Designing a minibinder for Halothiobacillus 4a-hydroxytetrahydrobiopterin dehydratase

The target is 4a-hydroxytetrahydrobiopterin dehydratase from Halothiobacillus.

Target sequence: METHTPLHARWHIENAHLATTIQTGDYKSAVLLVNAIAYLAEQHQHHPTMTLGYNRLDIRITTHDAGRLTEKDHRLAFEIDRLLAH

Starting binder sequence: NREERLTEAAERYADAMQRLLEAIREGEDSEEILEALEDDSEALSELGEVFEEELGEEAPEEFSIELKNESGPAFVLNFLPGNEIEIVWVN

All structures here are computer models of the target with its binder, and all binding outcomes are predictions drawn from them rather than measurements.

1. What would you expect from D to L at position 40 of the binder? Expect weaker predicted binding than with the starting design, which remains the template, the best design so far. D40, in the binder's second helix, rests against the target's N35. The mutant cannot be placed reliably on the target, so we can only infer that a branched, greasy side chain sits badly beside that polar amide.

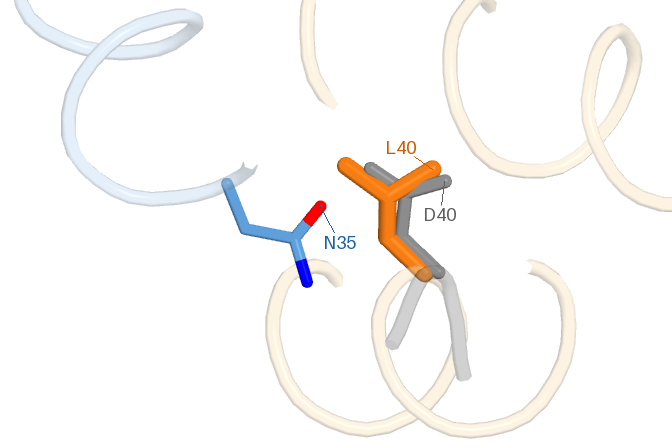
D to L at binder position 40, with the old side chain in gray, the new one in orange and the target's N35 in blue. Only one of the repeated predictions is pictured each time, with dashes for its possible hydrogen bonds; a bond that most other predictions lack is treated as absent in the text.

2. Is the mutant with I to V at position 24 a poorer binder than the template? No, it is predicted to be a better one. In the binder's first helix, I24 packs against the target's Y39, while V24 keeps that contact and adds E42 and Q43. Losing a carbon may let the two helices settle closer together. This mutant becomes the template.

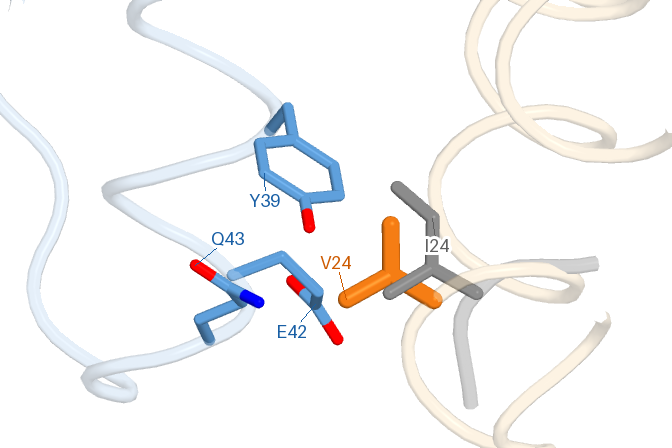
I to V at binder position 24, with the target's Y39, E42 and Q43.

3. Does combining L to M at position 20, V to A at position 24 and L to Y at position 44 give a stronger binder? No, the modelled binding is far weaker. In the template, L20 grazes the target's N35, V24 meets Y39, E42 and Q43, and L44, in the second helix, lies against the target's hydrophobic V31, V34 and L52. The mutant has no dependable pose. Alanine may be too short or tyrosine too bulky, but the effects cannot be separated.

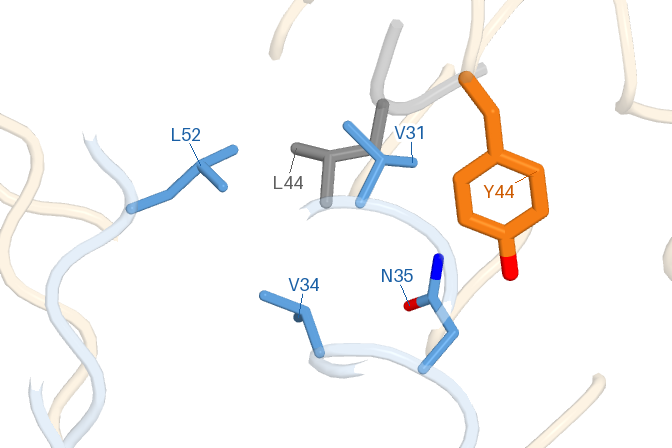
L to Y at binder position 44, with the mutant laid onto the earlier design's pose beside the target's V31, V34, N35 and L52.

4. How should a mutant with L to M at position 44, E to K at position 52 and I to M at position 85 rank against the template? Far below it, by prediction. The binder's E52, in the second helix, has no lasting target contact. Its I85, in the third strand, shares a backbone hydrogen bond with the target's L52, which L44 also touches. Flexible methionines could loosen this corner, though the mutant's placement is too uncertain to tell.

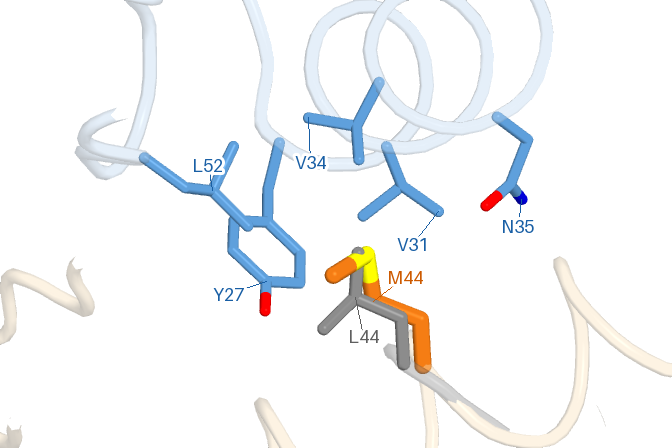
L to M at binder position 44, with the target's Y27, V31, V34, N35 and L52.

5. Do D to L at position 40 and W to L at position 89 improve binding? No, they make predicted binding much worse, and no convincing pose emerges. In this template, D40 packs against the target's N35 and hydrogen-bonds to it through the backbone, while W89, in the third strand, covers the target's A38, H47 and M50. Leucine at 40 has already done poorly alone, and losing the aromatic ring may compound the harm.

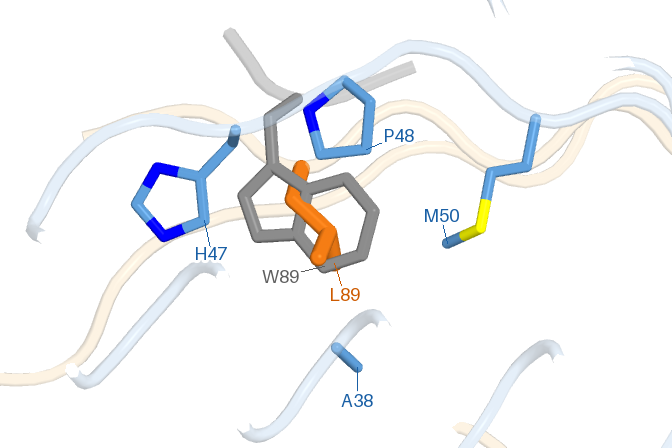
W to L at binder position 89, with the target's A38, H47, P48 and M50.

6. What should we expect from M to L at position 17? Weaker binding, the model says. M17 extends from the first helix to pack on the target's A38, whereas L17 only brushes A38 and N35. The shorter, branched leucine probably lacks the reach to cover so small a side chain.

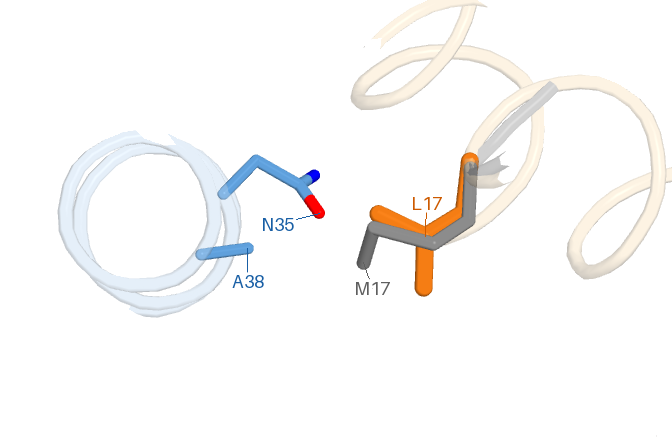
M to L at binder position 17, with the target's N35 and A38.

7. Do E to A at position 28 and E to D at position 84 make a poorer binder? No, a better one is predicted. Loop position 28 has no steady contact with the target in either form. In the third strand, D84 packs on the target's T51 and forms a salt bridge with R56, just as E84 does. The contacts do not explain the gain, and neither substitution can claim it alone. Both enter the template.

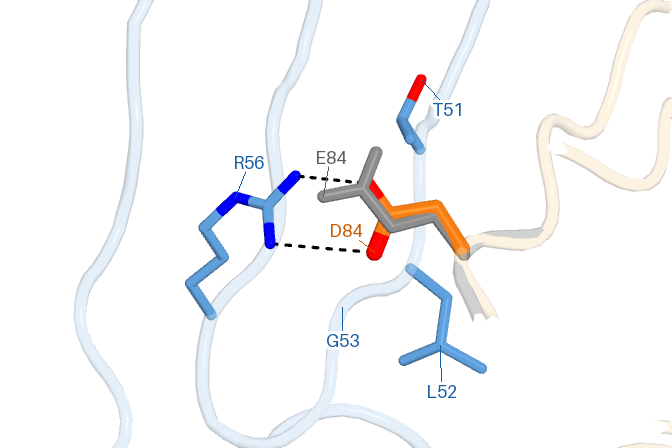
E to D at binder position 84, with the target's T51, L52, G53 and R56.

8. Is the mutant with L to I at position 44 and D to Y at position 84 a stronger binder? No, it is computed to be much weaker. I44 keeps the target's V31 and L52 and gains a backbone hydrogen bond to Y27, but loses V34. Y84 lies against the target's T51, G53 and R56, yet has no charge for the salt bridge. Elsewhere, the binder's Y13 loses its hydrogen bond to N35, and V24 parts from Q43. Either substitution could be responsible.

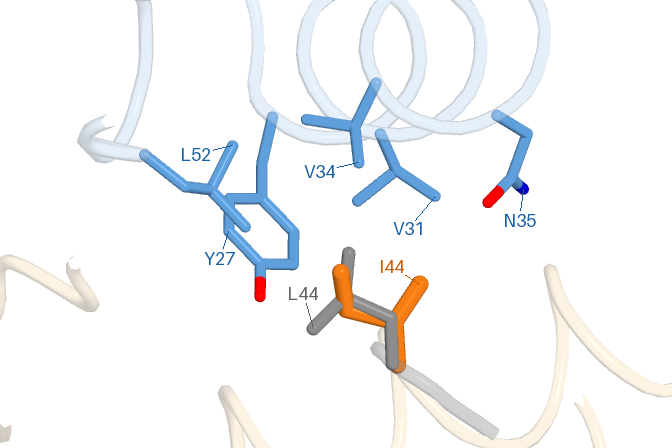
L to I at binder position 44, with the target's Y27, V31, V34, N35 and L52.

9. Where should W to F at position 89 rank? About level with the template in predicted binding. The smaller ring keeps the target's H47 but gives up A38 and M50, while the binder's I87 gains contact with V34. That new packing may offset the loss, or the ring against H47 may be what matters most. The template keeps W89.

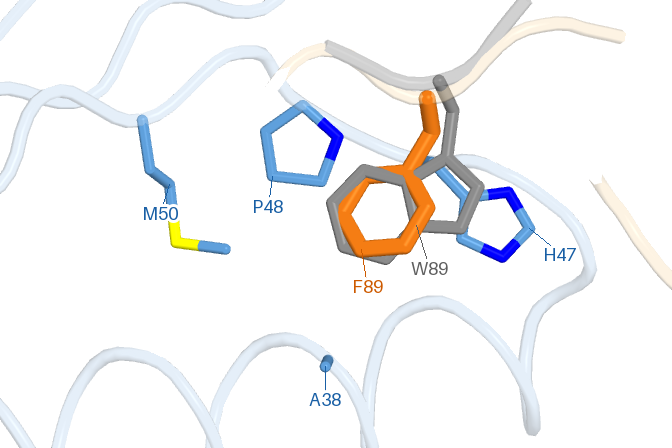
W to F at binder position 89, with the target's A38, H47, P48 and M50.

10. Does L to I at position 44, on its own, improve binding? No, predicted binding is far worse. Again I44 touches the target's V31 and L52 but misses V34. Isoleucine has the same atoms as leucine but branches nearer the backbone, so this patch appears to demand a particular shape as well as hydrophobicity. This substitution alone could account for the drop in mutant 8.

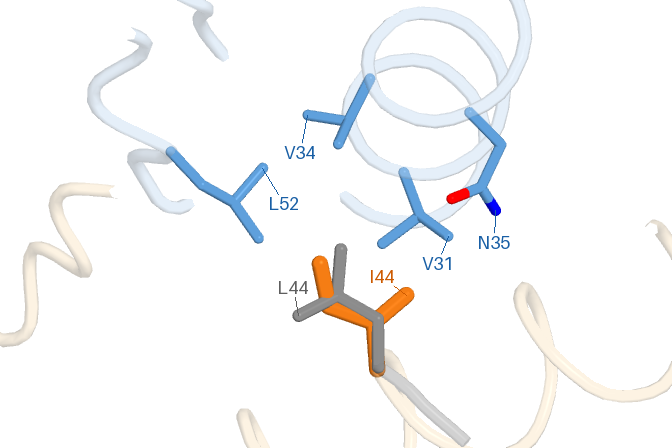
L to I at binder position 44, with the target's V31, V34, N35 and L52.

11. What would you expect if the binder carried R to L at position 25? Expect a weaker binder in the prediction. R25, in the first helix, both packs against the target's E42 and forms a salt bridge with it. Leucine preserves only the packing, which suggests that the positive charge is the valuable part.

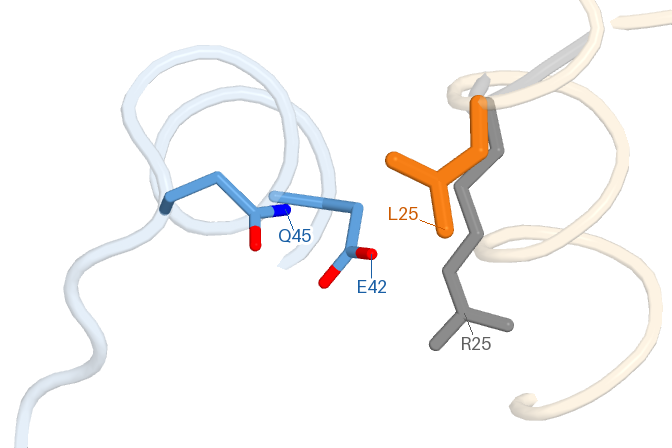
R to L at binder position 25, with the target's E42 and Q45.

12. Is a mutant with L to F at position 44, I to K at position 85 and V to S at position 88 a poorer binder? Yes, it is predicted to be far poorer. The template's L44 fits against the target's V31, V34 and L52, I85 pairs with the backbone of L52, and V88, on the same strand, skims T49. No trustworthy pose remains. The ring may crowd the patch, or the two polar residues may unsettle the strand.

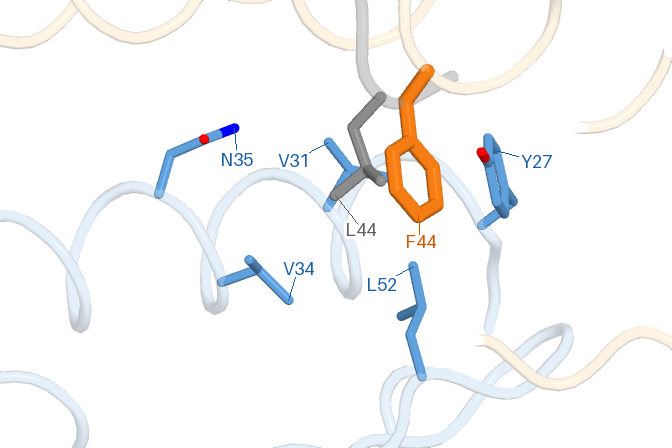
L to F at binder position 44, with the target's Y27, V31, V34, N35 and L52.

13. Do M to L at position 17, D to A at position 40 and W to F at position 89 together give a stronger binder? Yes, stronger in the model. As before, L17 only brushes the target's N35 and A38, and F89 keeps just H47. A40 packs on N35 and makes a backbone hydrogen bond to it. The binder's Y13 and L20 now also pack on N35, and L21 on A38. Since L17 alone is unfavorable and F89 neutral, it is tempting to think the small alanine lets the helices close in, but it is never tested alone. All three join the template.

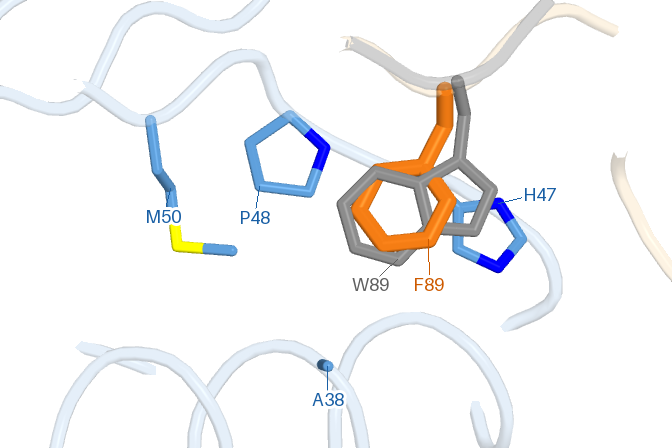
W to F at binder position 89, with the target's A38, H47, P48 and M50.

14. How should we rank L to A at position 17, L to M at position 37 and D to G at position 84? Far below the template in computed binding. In the second helix, M37 extends leucine's contact with the target's N35 to A36 and Y39. The binder's I87 also gains V34, and F89 gains A38 and M50. But A17 loses its light touch on the target, and G84 gives up T51 and the R56 salt bridge, merely grazing L52. Also gone are Y13's packing on N35, A40's hydrogen bond, and the contact between the binder's loop residue P73 and the target's H47. Added packing evidently need not make up for such losses, though no single substitution can be blamed.

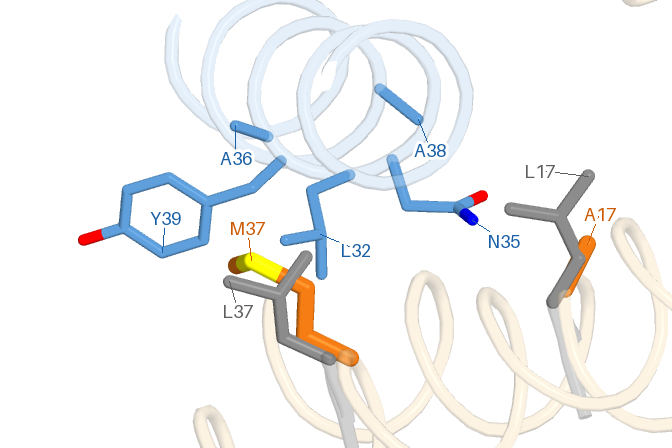
L to M at binder position 37 and L to A at position 17, with the target's L32, N35, A36, A38 and Y39.

15. Does I to N at position 87 improve binding? No, it is predicted to make binding far worse. This third-strand residue keeps its backbone hydrogen bond to the target's M50, but the binder's L20 loses N35 and its P73 loses H47. A polar amide near the target's hydrophobic V34 and M50 is probably costly to bury and may shift the binder.

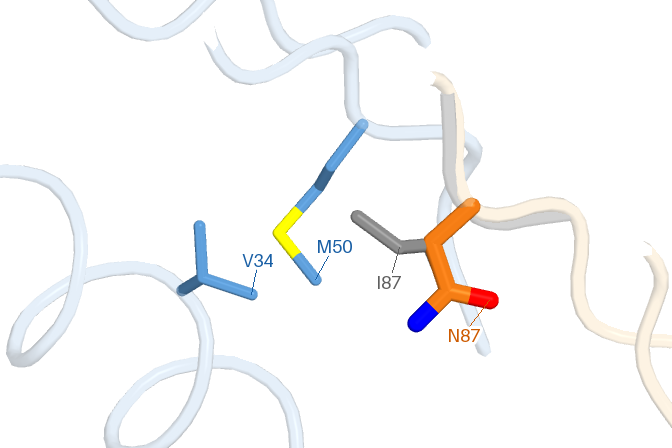
I to N at binder position 87, with the target's V34 and M50.

16. What would you expect from E to Q at position 86 with N to W at position 91? Expect roughly unchanged binding in the model. In the third strand, Q86 keeps glutamate's packing on the target's T49 and adds a hydrogen bond to T51. At the chain's end, W91 reaches the target's H47, where N91 has no steady contact. These additions bring no clear benefit, and the template stays as it is.

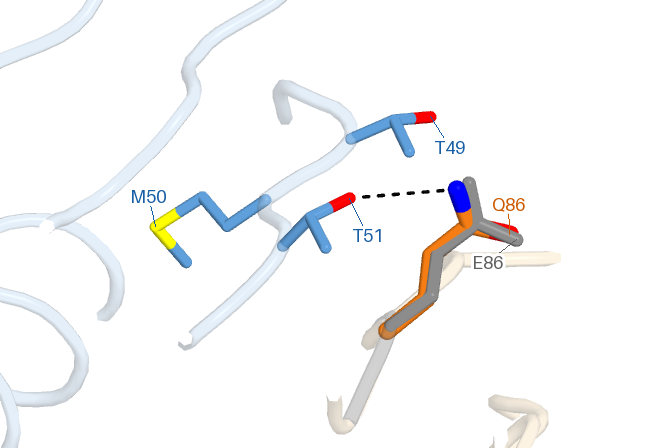
E to Q at binder position 86, with the target's T49, M50 and T51.

The best design is therefore mutant 13, which carries L17, V24, A28, A40, D84 and F89. Its interface is modelled with confidence, and it is predicted to bind far better than the starting design.

Final binder sequence: NREERLTEAAERYADALQRLLEAVREGADSEEILEALEDASEALSELGEVFEEELGEEAPEEFSIELKNESGPAFVLNFLPGNDIEIVFVN

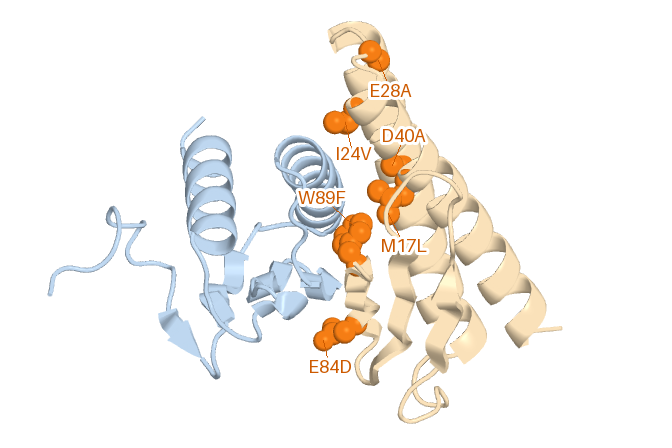
The final complex, with the target in pale blue, the binder in pale orange and the side chains that differ from the start as orange spheres.

What does this target want from a binder? The predictions favor two helices laid along its helical surface from V31 to Q43, and a strand whose positions 85 and 87 pair with the backbone of its L52 and M50. They favor leucine at binder position 44, against the target's V31, V34 and L52. Every mutant that replaces it falls far behind, although only isoleucine is tested alone. Position 87 is best kept hydrophobic, and valine suits position 24 better than isoleucine.

Around the target's N35, the favored arrangement has hydrogen bonds from the binder's Y13, S41 and the backbone of A40, with packing from L20 and L37. The predictions also favor arginine at 25 facing the target's E42 and an aromatic ring at 89 against H47, and every improved design keeps an acid at 84 facing R56. They argue against leucine at 40, asparagine at 87, giving up the charge at 25, and assuming that an extra contact makes a better binder.